# Nanobody side-chain swaps against retinoic acid receptor responder protein 2

The target was retinoic acid receptor responder protein 2 from Pelobates.

Target sequence: MTRFTGAPWMVCVLLSLTVYAEIPKNELTDRQTQAVNIVMEHFHKREHIQNAFNVFSITEATETEFSAGAFVHLQFTLKPTTCRKHQWKQPDCKITKDPRSFHCLACFKFQYGSHQVMSEVKDCVLQRHLSAERKQKWTESCSEVKHKDERPGLLLPGVYSFLKSGNQ

Starting nanobody, numbered sequentially like the target: QVQLVESGGALVQPGGSLRLSCAASGFTSRHYVMRWYRQAPGKEREWVAGMQTLFSSISYEDSVKGRFTISRDDARNTVYLQMNSLKPEDTAVYYCNVENGPEYWGQGTQVTVSS

Folding the sequences together gives this model.
Amino acid sequence: MTRFTGAPWMVCVLLSLTVYAEIPKNELTDRQTQAVNIVMEHFHKREHIQNAFNVFSITEATETEFSAGAFVHLQFTLKPTTCRKHQWKQPDCKITKDPRSFHCLACFKFQYGSHQVMSEVKDCVLQRHLSAERKQKWTESCSEVKHKDERPGLLLPGVYSFLKSGNQ
Amino acid sequence: QVQLVESGGALVQPGGSLRLSCAASGFTSRHYVMRWYRQAPGKEREWVAGMQTLFSSISYEDSVKGRFTISRDDARNTVYLQMNSLKPEDTAVYYCNVENGPEYWGQGTQVTVSS
């Protein structure tokens, strides 16, 4: 049910009409959107970035509830636009012919029932320089974020939210 | 394939109102930027208004601020441009543009403001 709670107005409609809620198609959840915003803000603070970049494609987007909180995993690409870096949210920024493309990772753990970030990993690299070693480091780092404040050996998606305990 | 169809263009008197629609089909993006452009005879196409869905950002060209409003209806997969206090200078073919990685254009709808 990855998209069920992703749209603010659809969530409000679902809360008022409980029986026939339709899953919003192709929308990111509020936590996923927050994660993208954090990565984009961090990316545009990089000293060598002069132009605003837009999200070009989202290649992975998942959100899983665990006992300590929600784990968000996103991968997406960025392409440069006609705007200067401080305008990266502006809708009039069009993607240019510049061939640069970045591939970004975002792994975030949010406190149970909130939008407060407990742990995060974010990284953007030039697409053509994305190595197997870097992908492996991403996998390892995302695993650490996923397990933040969870008990070892009891980590199961969804089910772990029912098995929360201080000791195995 | 993504297809965009604009509608709602008409002849109206100065001070009148119109609502343009842009209906999208074949559209499956998790995010997109939607923009309205216009092109008057003999002039270059100009940006009018835009909406970035990922960050809920909306922006307008200075000459239409306060008169035009962009909105969307997710249930109908349609984006709107409400145009109020229309002036003869607003006469143009209006185009819907969507960017979700690739960029797509509609065929345009004619708006004419004259007495």
């Amino acid at each position: 049910m990855t998209r069920f709670t992703g749209a603010p107005w659809m969530v409000c409609v679902l809360l008022s009409l409980t029986v026939y809620a339709e899953i919003p198609k192709n929308e990111l959840t509020d936590r996923q959107t927050q994660a993208v915003n954090i990565v984009m803000e961090h990316f545009h603070k990089r000293e060598h970035i002069q132009n605003a970049f837009n999200v070009f494609s989202i290649t992975e987007a998942t959100e899983t509830e665990f006992s300590a909180g929600a784990f968000v995993h996103l991968q997406f690409t960025l392409k440069p636009t006609t705007c200067r870096k401080h305008q990266w949210k502006q809708p009039d920024c069009k993607i240019t012919k510049d061939p640069r493309s970045f591939h970004c990772l975002a792994c975030f753990k949010f406190q149970y029932g909130s939008h407060q970030v407990m742990s995060e990993v974010k990284d953007c690299v030039l697409q053509r320089h994305l190595s197997a070693e870097r992908k492996q480091k991403w996998t390892e780092s995302c695993s650490e974020v996923k397990h933040k404040d969870e008990r070892p050996g009891l980590l199961l998606p969804g089910v772990y939210s029912f098995l929360k305990s201080g000791n195995q | 394939q993504v297809q965009l169809v604009e509608s709602g263009g008409a002849l109206v008197q100065p001070g009148g109102s119109l609502r343009l629609s842009c209906a999208a089909s074949g559209f499956t993006s998790r995010h997109y930027v939607m923009r309205w452009y216009r092109q008057a005879p003999g002039k270059e196409r100009e940006w009018v208004a835009g909406m970035q869905t990922l960050f809920s950002s909306i922006s307008y060209e200075d000459s239409v601020k306060g008169r035009f409003t962009i909105s969307r209806d997710d249930a109908r997969n349609t984006v709107y441009l409400q145009m109020n206090s229309l002036k003869p200078e607003d006469t143009a073919v209006y185009y819907c543009n969507v960017e979700n990685g690739p960029e797509y254009w509609g065929q345009g709808t004619q708006v004419t403001v004259s007495s």

All structures and binding changes described here were predicted by computer, and none was measured experimentally.

## CDR1 and CDR3

The R35M design ranked far lower than the starting sequence. In CDR1, Arg35 had hydrogen-bonded to the backbone of target Pro91 and Cys93, whereas methionine yielded no reliable model of the complex. Methionine cannot donate side-chain hydrogen bonds, so the swap probably removed an anchor to this target loop.

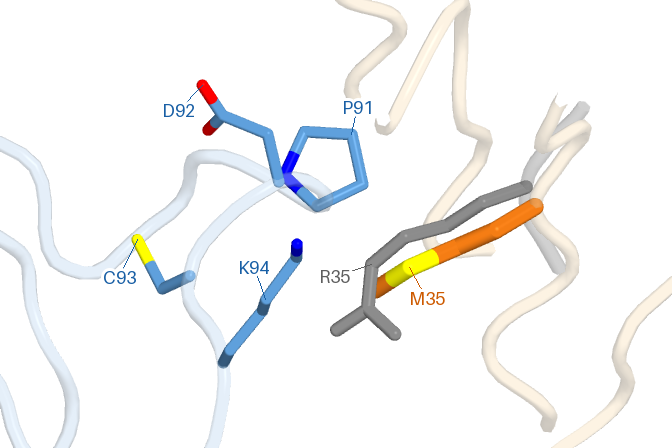
R35M beside target Pro91, Asp92, Cys93 and Lys94, with the old side chain in gray, the new in orange and target residues in blue. The close-ups each come from a single predicted structure, whose polar contacts are dashed; the description keeps to bonds found in a majority of the models.

M34E had a positive predicted effect and became the parent sequence. Neither side chain at this CDR1 position made a lasting target contact, suggesting an indirect effect. Binder Tyr32 gained contact with target Ile58, and binder Glu99 hydrogen-bonded to target Asn54. Meanwhile, binder His31 stopped resting against target Val55 and Ile58, and binder Leu54 left target Val36.

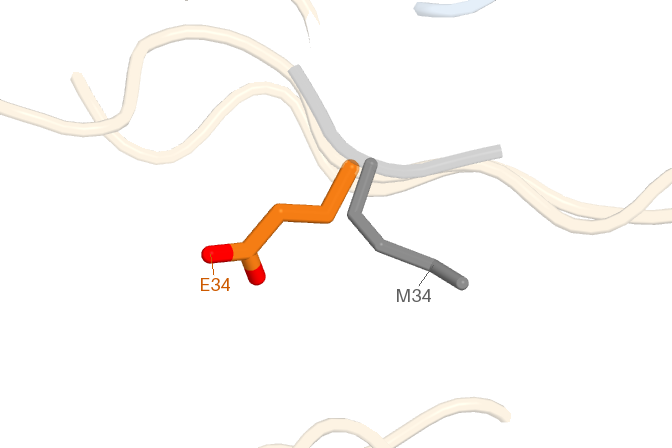
M34E, with no target residue near enough to be drawn.

R30K left the ranking about level, and the parent sequence was kept. Arg30 of CDR1 had rested against target Asn26, while lysine only grazed target Asn26, Glu27 and Ala61. Binder His31 regained its contact and backbone hydrogen bond with target Val55 as binder Tyr32 left target Ile58, changes that may have offset each other.

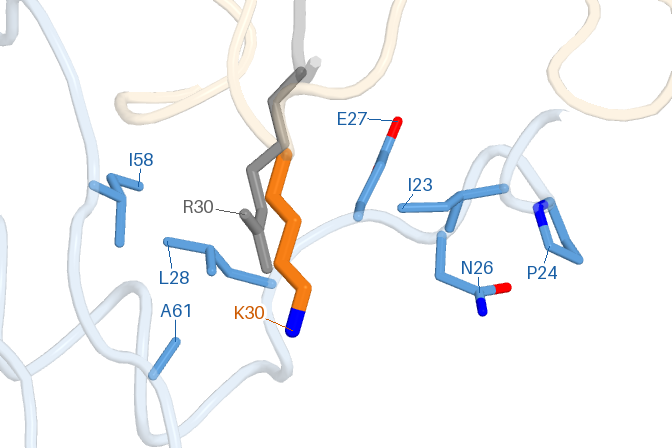
R30K with target residues including Asn26, Glu27, Ile58 and Ala61.

For G101W, the predicted effect was strongly negative. Gly101 of CDR3 had lightly touched target Phe56 and Ile95, and with tryptophan the nanobody could not be placed reliably. A large ring may not fit where the loop approaches the target strand.

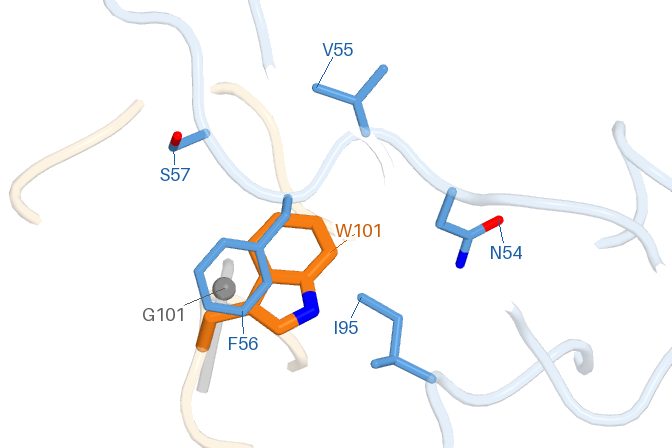
G101W overlaid on the earlier design's pose, with target Asn54 to Ser57 and Ile95.

The predicted effect of T28Q was neutral, and it was not adopted. Thr28 of CDR1 had no persistent target contact, and the longer glutamine merely brushed target Pro24, apparently too little to matter.

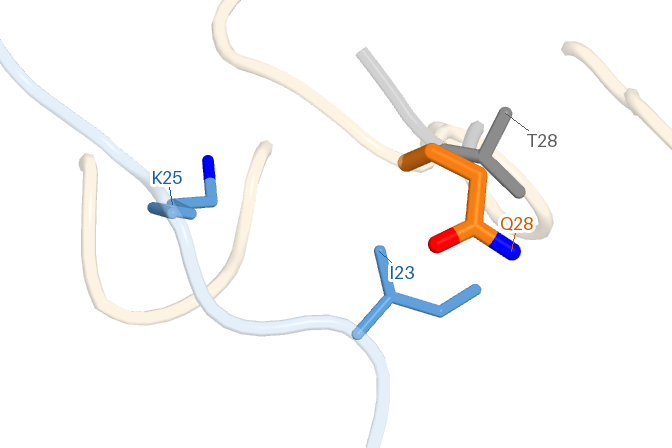
T28Q near target Ile23 and Lys25.

## CDR2 and the neighbouring CDR1

With S57V, the design ranked higher and replaced the parent sequence. Ser57 of CDR2 had lain against target Lys89 and hydrogen-bonded to its backbone. Valine gave up the bond but kept the contact, so its branched, nonpolar side chain may have fitted this loop surface better.

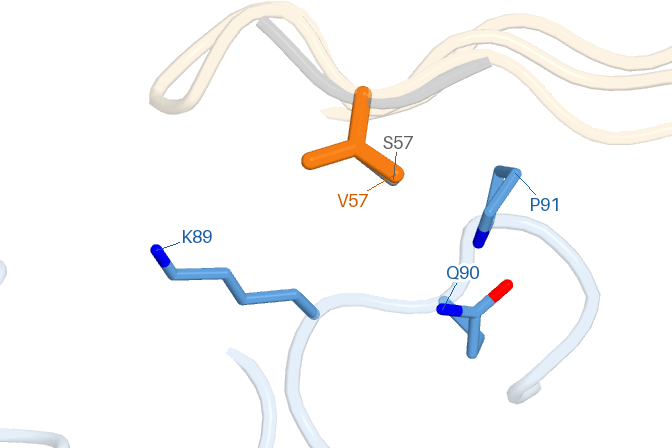
S57V with target Lys89, Gln90 and Pro91, the old binder overlaid on the new pose.

S29L ranked lower than the parent sequence. Neither serine nor leucine at this CDR1 position held a target contact, but the nanobody shifted. Binder Tyr32 left target Ile58, and binder Gly101 lost a backbone-to-backbone hydrogen bond with target Phe56. The added bulk may have disturbed the interface through the shape of CDR1.

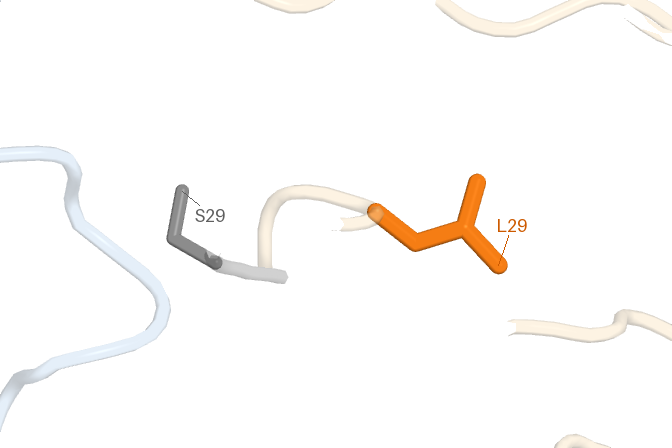
S29L, the old binder overlaid on the new pose, with no target residue in drawing range.

S29G+Q52S ranked about the same and was set aside. Glycine in CDR1 just reached target Asn26, which Ser29 had not. In CDR2, Gln52 had rested on target Pro91, whereas the shorter serine only skimmed target Lys89 and Pro91. The pose moved, bringing binder Arg30 against target Leu28 and binder His31 against target Val55 and Ile58. These gains may have balanced the departure of binder Tyr32 from target Ile58 and of binder Phe55 from target Val36 and Asn37.

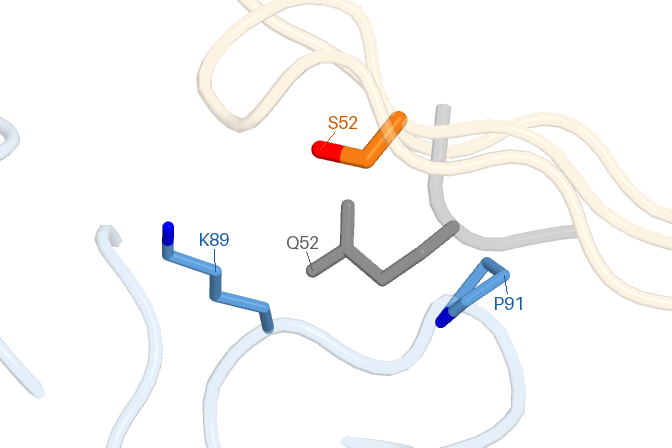
The Q52S swap of this pair, with target Lys89 and Pro91.

Q52H+V57T also had a neutral predicted effect, leaving the parent sequence unchanged. Histidine kept glutamine's contact with target Pro91 and also met target Asn54, forming a hydrogen bond. Threonine, branched like valine, stayed against target Lys89 and hydrogen-bonded to its backbone. The nanobody shifted and binder Phe55 left target Val36, so the added bonds came with no net gain.

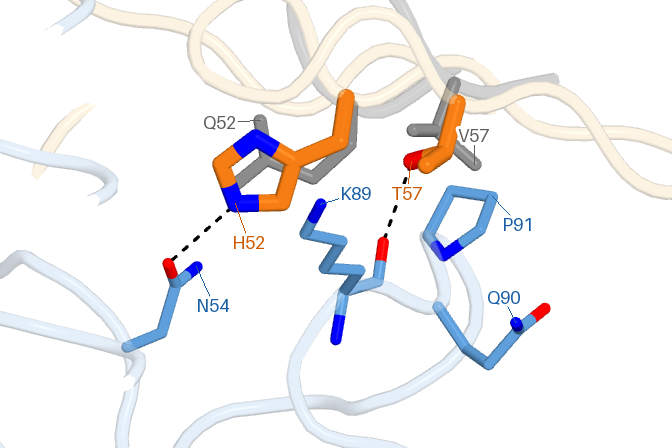
Q52H+V57T with target Asn54, Lys89, Gln90 and Pro91.

## CDR3 and CDR2 at the target strand and loop

The E103W design ranked much lower. Glu103 of CDR3 had formed a salt bridge with target Lys94, and the tryptophan variant gave no dependable binding pose. Losing the complementary charge was a likely cause, although the ring's bulk may have contributed.

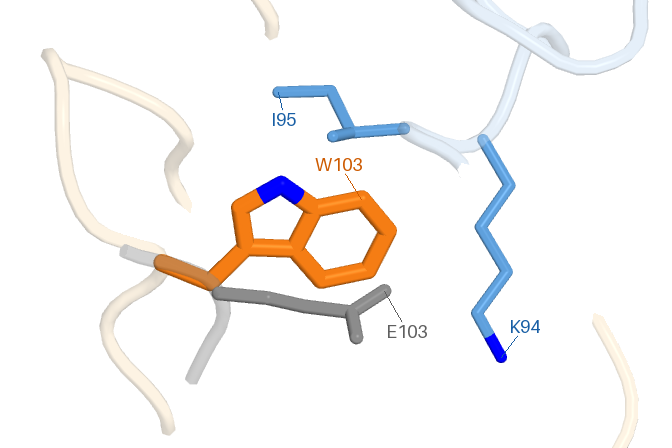
E103W beside target Lys94 and Ile95.

For Q52H+F55T, the predicted effect was positive, and both CDR2 swaps entered the parent sequence. His52 again added contact and a hydrogen bond with target Asn54 while staying on target Pro91. Binder Phe55 had spanned target Val36, Asn37, Trp88 and Lys89. The smaller threonine kept Trp88 and Lys89 and hydrogen-bonded to the Lys89 backbone. In the shifted pose, the backbone of binder Leu54 bonded to target Asn37, while binder Glu99 lost its bond to target Asn54. Removing the ring may have let CDR2 settle against the target helix, but neither swap was tested alone.

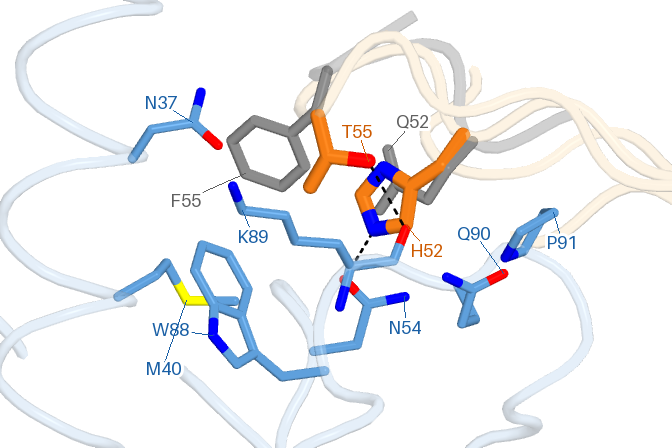
Q52H+F55T with target residues including Asn37, Asn54, Trp88, Lys89 and Pro91.

The reversion V57S ranked lower. Binder Val57 now contacted both Lys89 and Pro91 of the target, whereas serine reached only Lys89. This agreed with the earlier swaps in suggesting that a branched side chain covered the loop better.

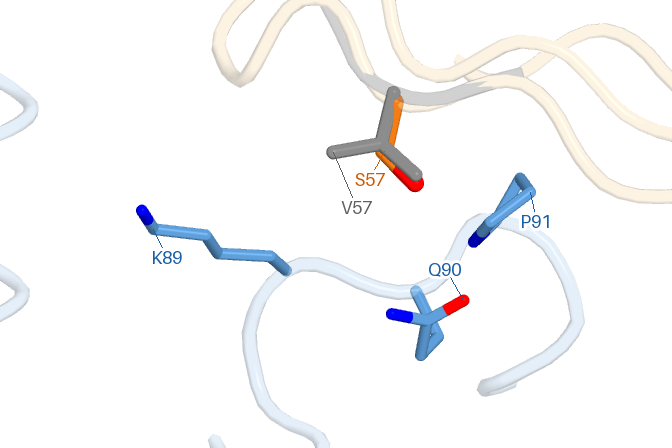
V57S with target Lys89, Gln90 and Pro91.

G101F had a negative predicted effect. Phenylalanine lay against target Phe56, but the pose shifted and the backbone hydrogen bond from binder Gly101 to that residue disappeared. The aromatic contact apparently did not compensate for the lost backbone pairing.

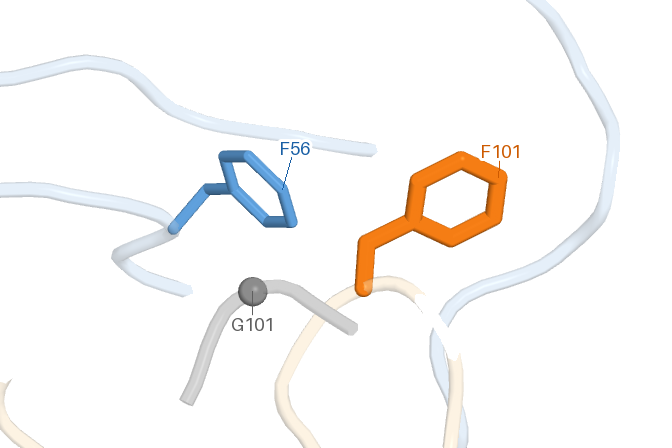
G101F with target Phe56, the old binder overlaid on the new pose.

## Side chains across the CDR loops

Applied to this parent sequence, R30K made little difference to the ranking and was not retained. Binder Arg30 had hydrogen-bonded to the backbone of target Lys25 and contacted target Asn26 and Leu28. Lysine lay against target Glu27 instead, and the backbone of binder Thr28 bonded to target Asn26. This target loop seemed to accommodate either long, basic side chain.

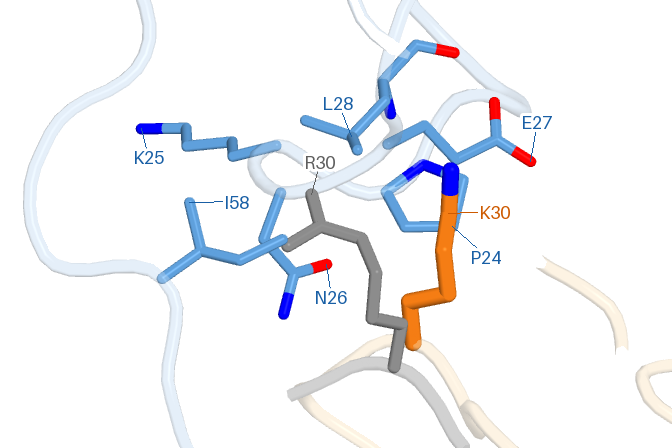
R30K with target Pro24 to Leu28 and Ile58.

The predicted effect of S29L+E103K was strongly negative. Binder Leu29, like serine, only brushed target Asn26. Binder Lys103 lost glutamate's salt bridge to target Lys94 and made just a glancing contact with target Ile95. Placing a positive charge near Lys94 was probably unfavorable, but S29L had already lowered the ranking of an earlier parent sequence, so both swaps may have contributed.

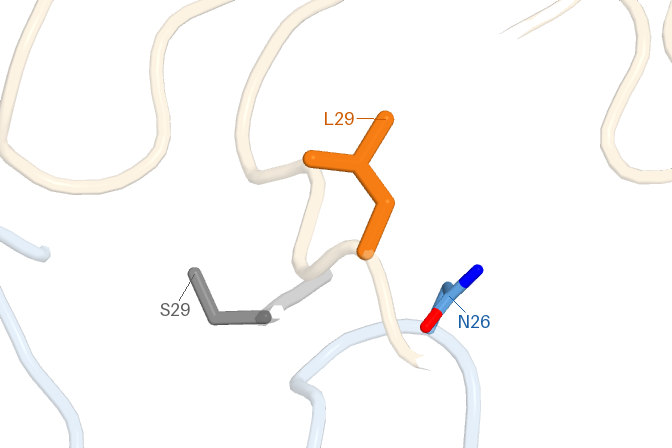
The S29L swap of this pair, with target Asn26.

G101I ranked lower than the parent sequence. Isoleucine made no lasting target contact and lost glycine's backbone bond to target Phe56. Binder Asn100 bonded to that backbone instead, binder Glu99 bonded to target Asn54, and binder Val57 met target Gln90. However, the hydrogen bond from binder His52 to target Asn54 and the salt bridge from binder Glu103 to target Lys94 both broke. As with tryptophan and phenylalanine, bulk here appeared to disrupt the fit of CDR3.

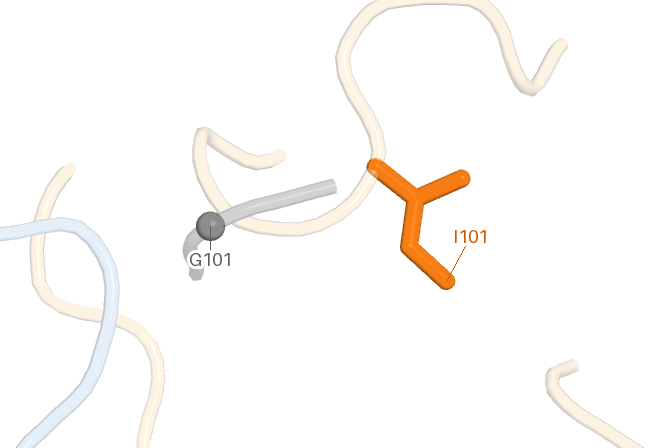
G101I, the old binder overlaid on the new pose, with no target residue close enough to show.

Y32D ranked about level and was not carried forward. Tyr32 of CDR1 had contacted target Val55 and Ile58 and hydrogen-bonded to the Ile58 backbone. Aspartate kept none of this, while binder Leu54 regained target Val36. The contacts did not clearly explain why the loss cost so little.

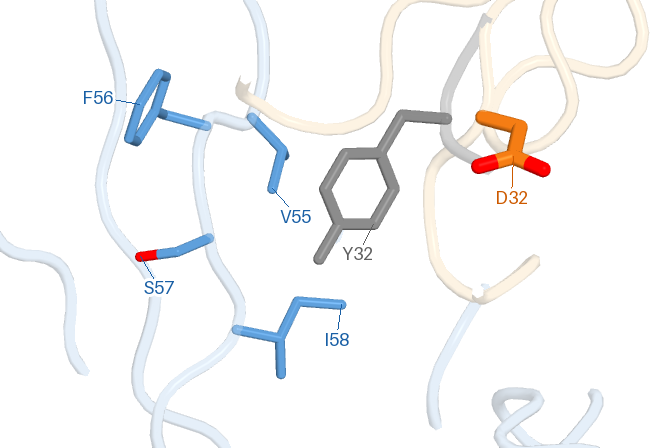
Y32D with target Val55, Phe56, Ser57 and Ile58.

With L54A, the design ranked far lower. Leu54 of CDR2 had rested against target Val55 and hydrogen-bonded through its backbone to target Asn37, whereas alanine only skimmed target Thr33, Val36 and Asn37. Binder Thr55 moved onto target Asn37 and lost both its contact and its bond with target Lys89, while binder Asn77 bonded to target Asn26. Leucine probably filled a nonpolar space between the target's helix and strand, holding CDR2 in place.

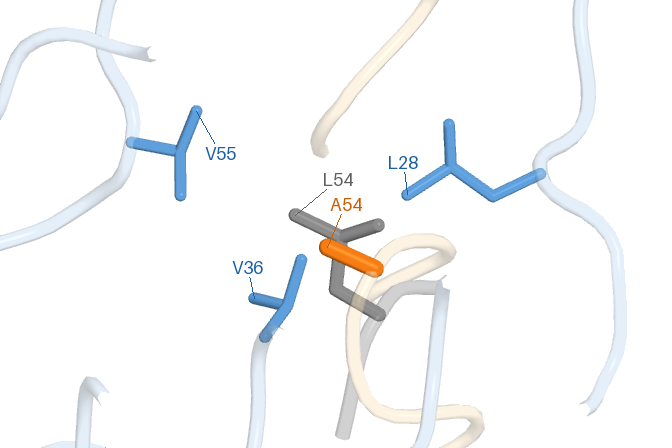
L54A with target Leu28, Val36 and Val55.

## The assembled interface

The best design carried M34E+Q52H+F55T+S57V. It ranked far higher than the starting sequence, and its interface was predicted with confidence.

Final sequence: QVQLVESGGALVQPGGSLRLSCAASGFTSRHYVERWYRQAPGKEREWVAGMHTLTSVISYEDSVKGRFTISRDDARNTVYLQMNSLKPEDTAVYYCNVENGPEYWGQGTQVTVSS

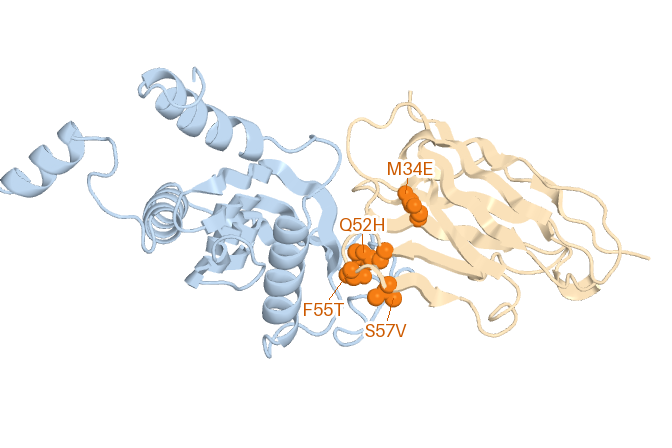
The whole final complex, with the target pale blue, the binder pale orange and side chains differing from the start as orange spheres.

Along the target loop from Trp88 to Ile95, the predictions favored a binder with a long hydrogen-bond donor at position 35 (Arg), an acid at 103 (Glu) opposite target Lys94, and a small branched residue at 57 (Val) against target Lys89 and Pro91. At the target's helix and strand, they favored a sizeable nonpolar residue at binder position 54 (Leu) and glycine at 101, whose backbone paired with target Phe56. Binder His52 and Thr55 were favored as a pair, offering hydrogen bonds to target Asn54 and Lys89, and binder Glu34 seemed to help indirectly.

Binder positions 28, 30 and 32 tolerated the swaps tried. The predictions argued against bulk at 29 or 101, shortening the side chain at 54, serine at 57, and removing the charges at 35 or 103.